User: The target is a four-helix bundle copper-binding protein from Verrucomicrobiota.

Target sequence: MPTQETFPAGKNLPMDTATNKTSLRRREALLAFAATTVTLGGRSELPAAEPAGHAGHGNGAADRCAQACADSMLSCSKHVSHCAHHLAQGHKDYARCLELCIGCLQLCGACIGTCYGPMGVTAADACAKACDLCATECEKFPADEPMKTHAKLCRDCAKACRDFVKAHA

Starting binder: MRQAEVQRRALEKSLRRSGDSSPAVVSAYLKVLFVLSQAGEDHGYSREQMKRVARNLMAVMKDAPKTDEEADALVDDYIEAKAQ

Predicted starting complex, target first:
């Protein structure tokens, strides 16, 4: 059984990030989403971007899939704000991208929560499809740089998820 | 935690007002509440901006209520819950 002392002693991982009030507020929002919507394996906030130690090489495809899903979730969080800002200005054509981004966020979180377990193939397959749908919608805005950036991240995530499915099917 | 409670309170009130707790309605309301909590907090949206966001988002959700009145009421419920 792994020891609980793999986290920094005294201050848990959330406590190290808790000195940032914006980070705490964003984590609370993600928890609220998980608590009040369909439960997707609840992912509130990813650990700081410090490279995790090389704890094991047992599943390179799972590690790449999980990392890509984490990157996609962070991008979705920013993208929700981007699309909502356009909706607040009356740009109604951003609404579908916003709806898809919410779904992509939820499915990527579920994939991270399950990709190291027996439901990983099922979750990664759904996540890949969600990421491709989101990317396709974002690509309809070729002059919008945040849309192009998010679409690329979604395409990268979809590829990583499909690679995982192939490696474990 | 505080945002999870605000969203829960607003959802409960909106579902009670509508008398419709179908899964599609719950899903639509939760999406709107998530966006308001995430984007509205980051940008300091006015009540009218929040209503515009809610109306436009609900309009694309095929299985959700699409009336502007329902979207506006959800925003008002969110603001009230947040003030508690």
């Amino acid at each position: 059984m792994p020891t609980q002392e793999t986290f920094p002693a005294g201050k848990n991982l959330p406590m190290d990030t808790a000195t940032n009030k914006t980070s705490l507020r964003r984590r609370e929002a993600l928890l609220a989403f998980a608590a009040t919507t369909v439960t997707l394996g609840g992912r509130s906030e990813l650990p700081a971007a410090e490279p995790a130690g090389h704890a094991g090489h047992g599943n390179g495809a799972a590690d790449r899939c999980a990392q890509a899903c984490a990157d996609s979730m962070l991008s979705c969080s920013k993208h929700v704000s981007h699309c909502a800002h356009h909706l607040a200005q009356g740009h109604k054509d951003y609404a579908r991208c916003l709806e898809l981004c919410i779904g992509c966020l939820q499915l990527c979180g579920a994939c991270i929560g399950t990709c190291y377990g027996p439901m990983g193939v099922t979750a990664a397959d759904a996540c890949a499809k969600a990421c491709d749908l989101c990317a396709t919608e974002c690509e309809k805005f070729p002059a919008d740089e945040p849309m192009k950036t998010h679409a690329k991240l979604c395409r990268d995530c979809a590829k990583a998820c499909r690679d995982f499915v192939k490696a474990h099917a | 935690m505080r945002q999870a409670e605000v969203q829960r309170r607003a959802l409960e009130k909106s579902l009670r007002r509508s008398g419709d707790s179908s899964p599609a309605v719950v899903s639509a309301y939760l999406k709107v509440l998530f966006v308001l909590s995430q984007a509205g907090e980051d940008h300091g949206y006015s009540r009218e901006q929040m209503k515009r966001v809610a109306r436009n988002l609900m309009a694309v959700m095929k299985d959700a209520p699409k009336t502007d009145e329902e979207a506006d009421a959800l925003v008002d419920d969110y603001i009230e819950a947040k003030a508690q």

Advisor: Every structure and binding outcome here comes from computation rather than experiment.

User: Take S to M at position 37 and N to E at position 56. Binder S37 has no steady contact, while N56, in helix 3, touches target K92 and hydrogen-bonds to the L87 backbone. Do these mutations hurt binding?

Advisor: No, they are predicted to be essentially neutral, so the starting binder remains the current lead. M37 finds no partner. E56 trades the backbone hydrogen bond for a salt bridge with target K92, plausibly an even exchange.

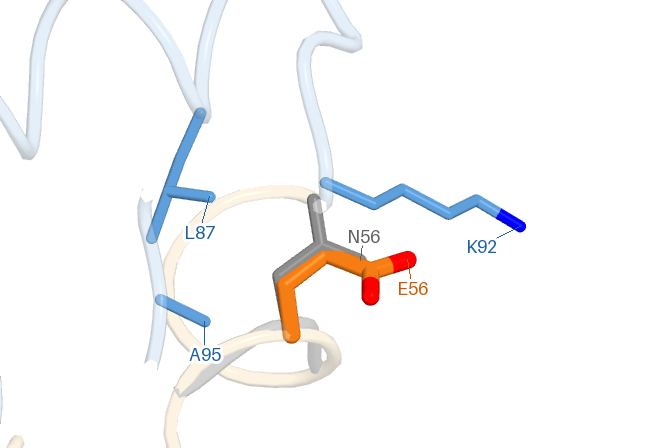
N to E at position 56 near target L87 and K92, with the old side chain gray, the new one orange and target residues blue. The close-ups each come from a single predicted structure, whose polar contacts are dashed; a bond that most other predictions lack is treated as absent in the text.

User: What would you expect from K to F at position 31 with V to M at position 35? In binder helix 2, K31 forms a salt bridge with target E99 and touches I102, while V35 contacts L98 and I102.

Advisor: Expect much weaker binding. No reliable complex emerges. Losing the charge pair or crowding a hydrophobic patch could each be responsible.

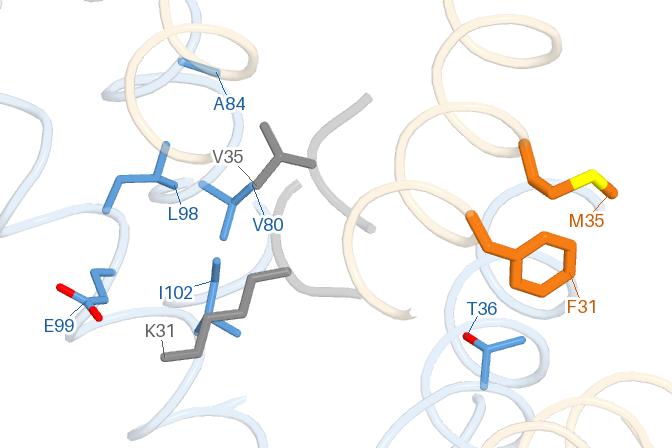
K to F at position 31 and V to M at position 35, near target L98, E99 and I102.

User: Does Q to R at position 3 make a stronger or weaker binder? This helix 1 glutamine has no lasting target contact.

Advisor: A stronger one, by prediction, and it becomes the current lead. The binder repositions, but R3 has no steady partner either, so the contacts don't explain the gain.

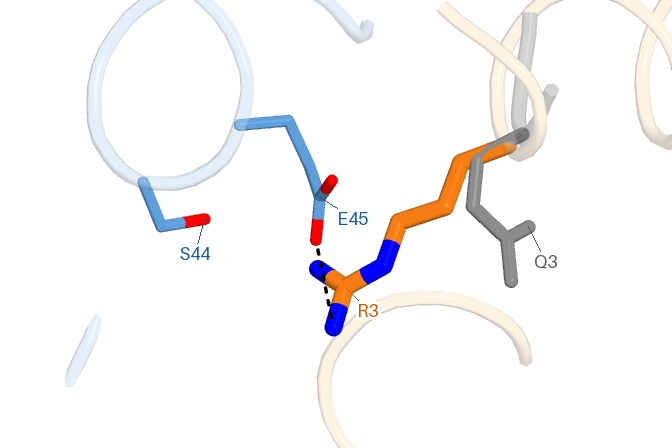
Q to R at position 3, with target S44 and E45.

User: With S to N at position 21 and F to W at position 34, is the complex more or less stable? Binder S21 is a loop residue without steady contacts, and F34 rests against target V80, I102 and L105.

Advisor: Less stable in the model, so both are dropped. N21 hydrogen-bonds to target S23 and W34 keeps the same neighbors, but binder Q38 loses target V80 and binder D42 loses its hydrogen bond to S81. The larger ring may displace helix 2, though its effect isn't isolated.

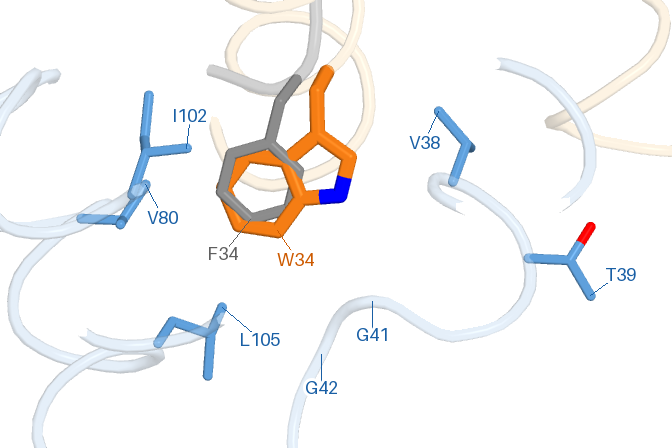
F to W at position 34, with target V80, I102 and L105.

User: Before I order A to I at position 4 with V to T at position 53, do they hurt? Binder A4 has no regular partner, while V53, in helix 3, sits against target A84, L87 and A88.

Advisor: Yes, predicted binding suffers badly, with no dependable placement on the target. Threonine is about valine's size but brings a hydroxyl into a nonpolar patch, making it the likelier culprit.

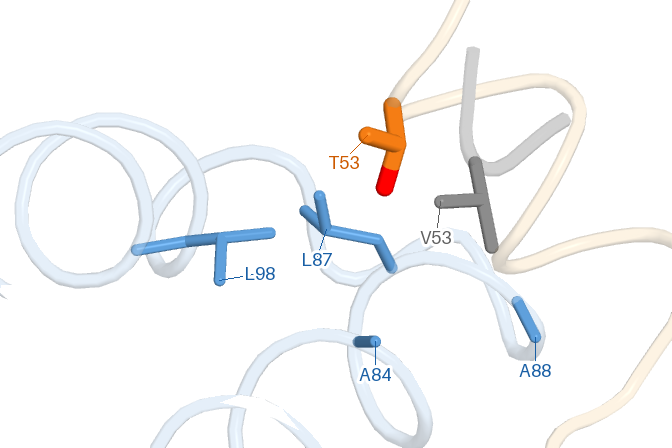
V to T at position 53, with target A84, L87 and A88.

User: What about A to L at position 4 with K to H at position 66? Neither binder residue touches the target consistently.

Advisor: Expect roughly unchanged binding, so the current lead stays. L4 reaches target A35 and V38, while H66 remains unengaged. These added contacts apparently contribute little.

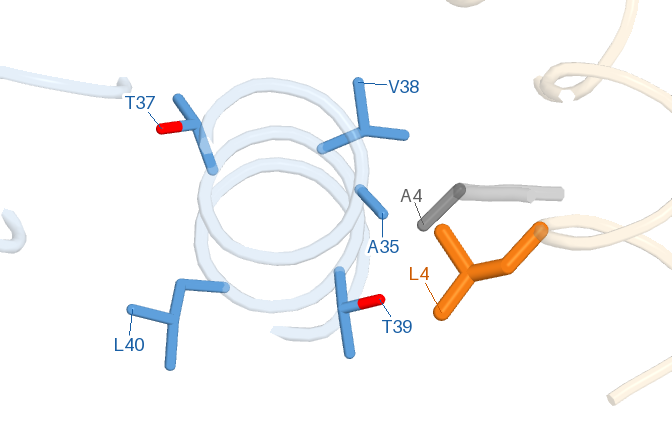
A to L at position 4, with target A35 and V38.

User: Is the design with Q to K at position 38 and Y to H at position 45 stronger or weaker? Binder Q38 hydrogen-bonds to target S77 and touches V80. Binder Y45, in a loop, hydrogen-bonds to the H85 backbone and touches A88.

Advisor: Stronger, as computed, and both mutations join the current lead. K38 keeps the hydrogen bond and lies along target S77, V80 and S81. H45 hydrogen-bonds to target H85 and nestles against it and A88. Both may fit this partly polar surface better, but the binder also moves, bringing helix 1 against target L31, so the credit can't be divided.

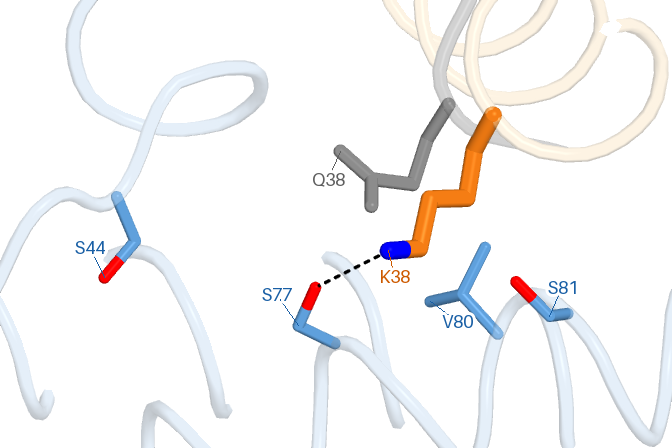
Q to K at position 38, with target S77, V80 and S81.

User: Would V to T at position 35 alone make the complex more or less stable? The binder's valine contacts target L98 and I102.

Advisor: Far less stable, according to the prediction, which finds no convincing arrangement. Only a methyl group becomes a hydroxyl, so the likely cost is burying a polar group against hydrophobic side chains.

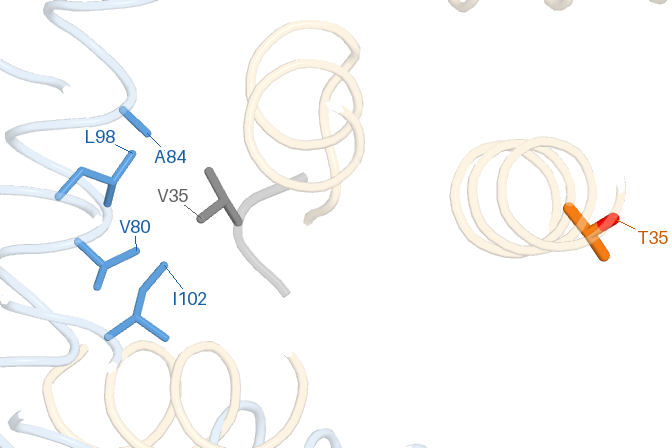
V to T at position 35, with target L98 and I102.

User: Does pairing V to T at position 35 with A to L at position 4 hurt? Binder A4 now touches target T39, and V35 still meets L98 and I102.

Advisor: Yes, modelled binding falls sharply, again without a trustworthy complex. The threonine does this on its own, and L4 doesn't compensate.

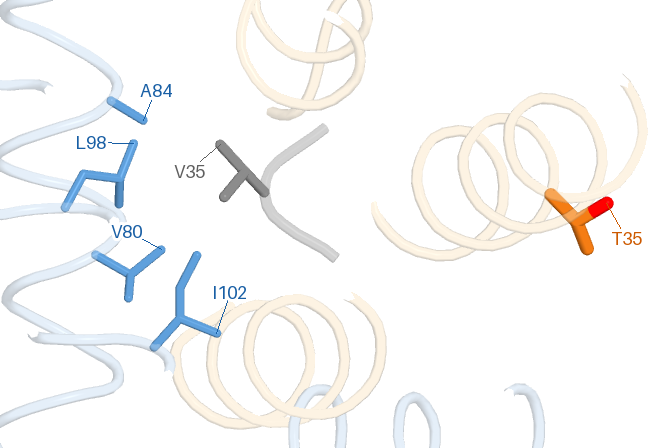
V to T at position 35, with target V80, L98 and I102.

User: What should I expect from E to L at position 12? This helix 1 glutamate leans on target L31.

Advisor: Expect weaker binding, so E12 stays. L12 meets target L24 and E28 instead, and binder V60 loses target E99. The leucine may favor a position that suits helix 3 less well.

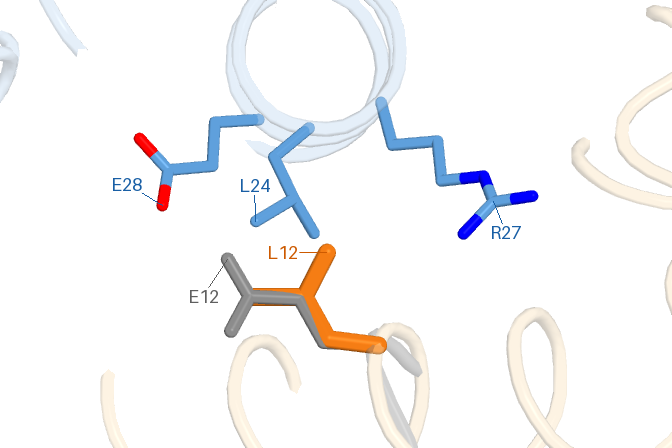
E to L at position 12, with target L24 and E28.

User: Stronger or weaker with L to E at position 15 and P to F at position 23? Binder L15 touches target L31, and P23, early in helix 2, has no steady contact.

Advisor: Much weaker in the prediction, with no credible docking. A charge beside the target's leucine could be costly, or replacing proline could disturb the start of the helix.

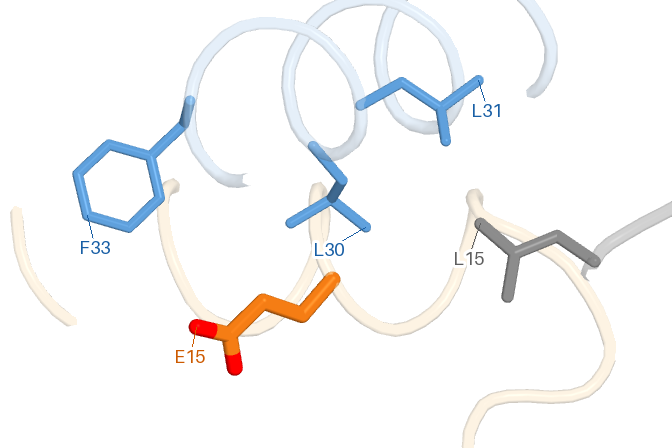
L to E at position 15, with target L30, L31 and F33.

User: How does stability respond to L to Q at position 15 with K to R at position 38? Binder L15 contacts target L31, while K38 hydrogen-bonds to S77 and touches V80 and S81.

Advisor: The modelled complex is about equally stable, and neither mutation is kept. Q15 only grazes target L31, while R38 retains the S77 hydrogen bond and the V80 contact. A close fit against L31 seems dispensable.

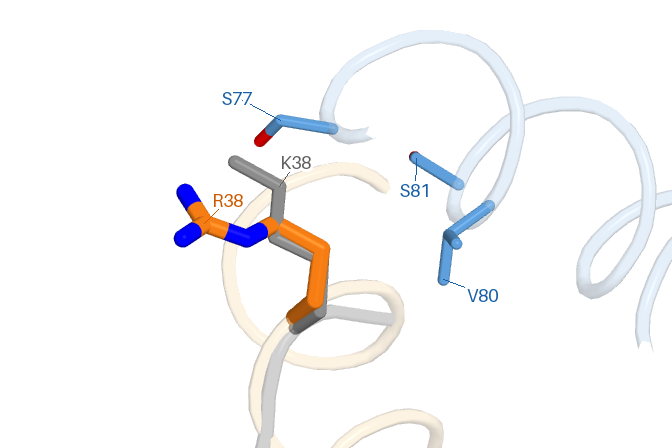
K to R at position 38, with target S77, V80 and S81.

User: Would Q to M at position 7 with N to A at position 56 hurt binding? Binder Q7 has no stable partner, and N56 touches target L87 and K92.

Advisor: No, they are predicted to help, and this design becomes the current lead. M7 reaches V38 in a target loop, and A56 keeps only L87. Both put nonpolar side chains against nonpolar partners, which may outweigh the loss of several other contacts, though neither mutation is tested alone.

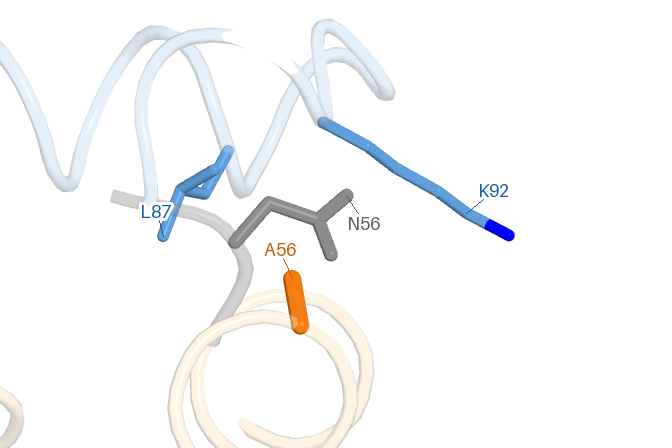
N to A at position 56, with target L87 and K92.

User: What do you expect from R to L at position 3 with R to G at position 52? Binder R3 has no steady contact. R52 lies against target A88 and hydrogen-bonds to its backbone.

Advisor: Expect far weaker binding. L3 merely brushes target V38, G52 loses A88, and binder H43 slips off target S81. Glycine removes a hydrogen bond and may loosen helix 3, but the design also gives up the previously helpful R3.

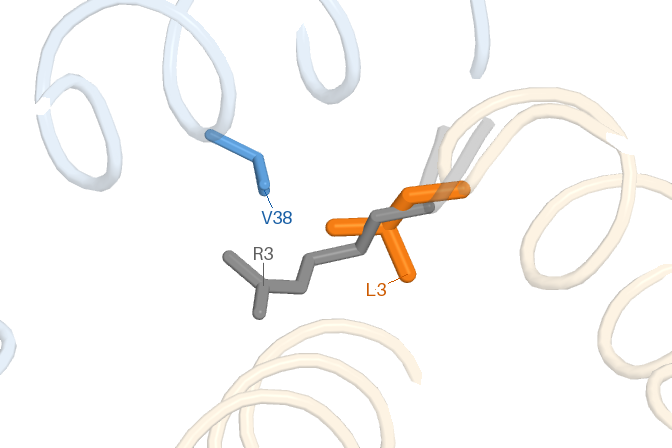
R to L at position 3, with target V38.

User: Is the binder stronger or weaker with K to A at position 31 and R to A at position 52? Its K31 now touches only target I102, and R52 holds the A88 backbone.

Advisor: Weaker, the model says. A31 still reaches target I102, but A52 scarcely meets L87 and A88, and binder H43 again loses target S81. The missing arginine hydrogen bond is a plausible cause, shared with the glycine design.

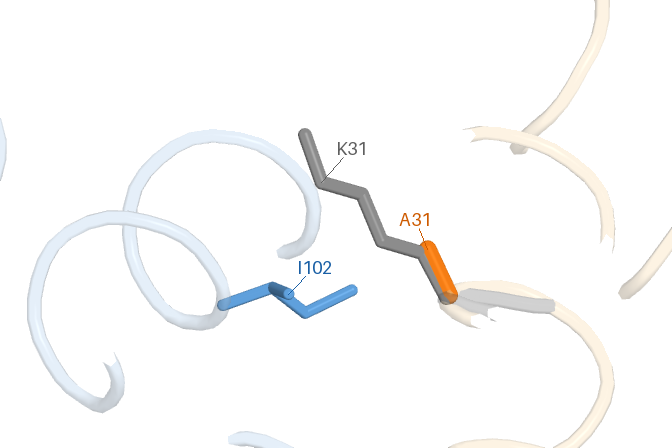
K to A at position 31, with target I102.

User: More or less stable with K to F at position 31 and K to R at position 38? These binder lysines touch target I102 and S77, respectively.

Advisor: Much less stable, as computed. F31 stays against target I102 and R38 hydrogen-bonds to S77 and touches V80, while binder H43 loses target S81. Since R38 was tolerated in an earlier design, suspicion falls on F31, perhaps too bulky or missing a useful charge near target E99.

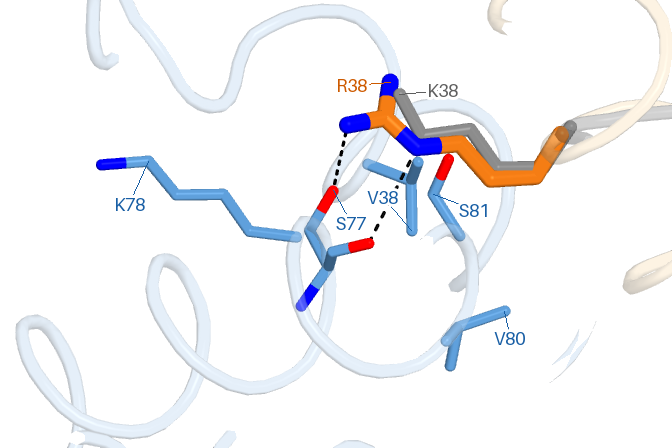
K to R at position 38, with target S77, V80 and S81.

User: Is there harm in D to N at position 20 with V to A at position 35? Binder D20 is an unengaged loop residue, while V35 now contacts target V80, L98 and I102.

Advisor: Yes, predicted binding drops steeply. N20 stays unengaged, and A35 reaches only target L98. The binder resettles, regaining the salt bridge from its K31 to target E99 but losing contacts around S77, S81 and A88. Alanine probably underfills the space that valine occupies.

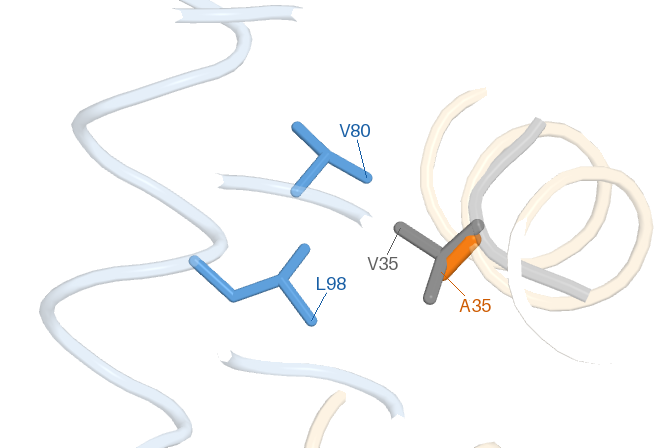
V to A at position 35, with target V80 and L98.

User: What would you expect from L to Y at position 57 with V to L at position 60? In binder helix 3, L57 contacts target L98 and E99, and V60 contacts A95 and E99.

Advisor: Expect much weaker binding, as no well-defined complex is found. Both side chains grow, which may hold helix 3 away from the target.

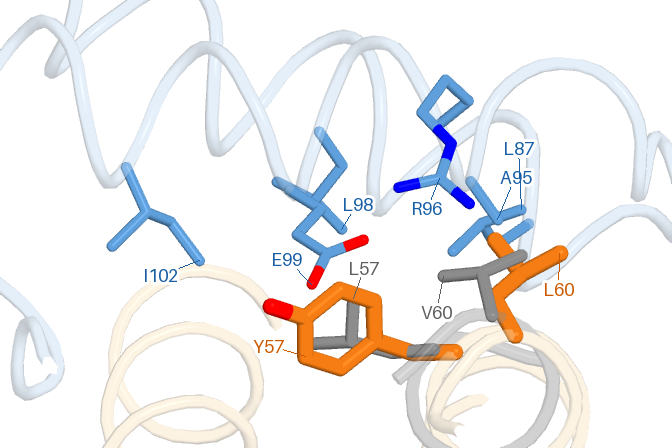
L to Y at position 57 and V to L at position 60, with target A95, L98 and E99.

User: Which design is best overall, and what does this target want?

Advisor: The best carries R3, M7, K38, H45 and A56. It has a confidently modelled interface and is predicted to bind far better than the start.

Final binder: MRRAEVMRRALEKSLRRSGDSSPAVVSAYLKVLFVLSKAGEDHGHSREQMKRVARALMAVMKDAPKTDEEADALVDDYIEAKAQ

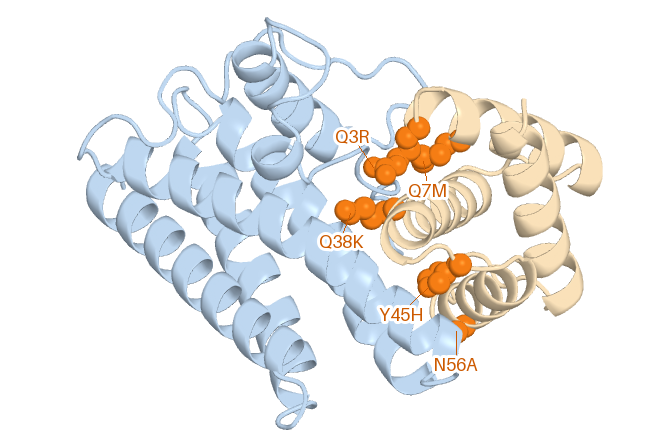
The whole final complex, with the target pale blue, the binder pale orange and the mutated side chains as orange spheres.

The predictions favor a closely fitted hydrophobic center. Binder F34 and V35 cover target V80, L98, I102 and L105, while binder V53, L57 and V60 lie along the stretch from target A84 to E99. The clearest requirement is valine at position 35, where even threonine is highly unfavorable.

Around that center, the predictions favor polar partners: binder K38 at target S77, D42 and H43 at S81, H45 at H85, and R52 at the A88 backbone. They also favor keeping binder K31 and E12, the nonpolar pair M7 and A56, and R3, whose benefit is unexplained.

Avoid hydroxyls in the hydrophobic center and shortening positions 35 or 52. Larger side chains at positions 31, 34, 35, 57 and 60 also look unfavorable, although that evidence comes from paired mutations.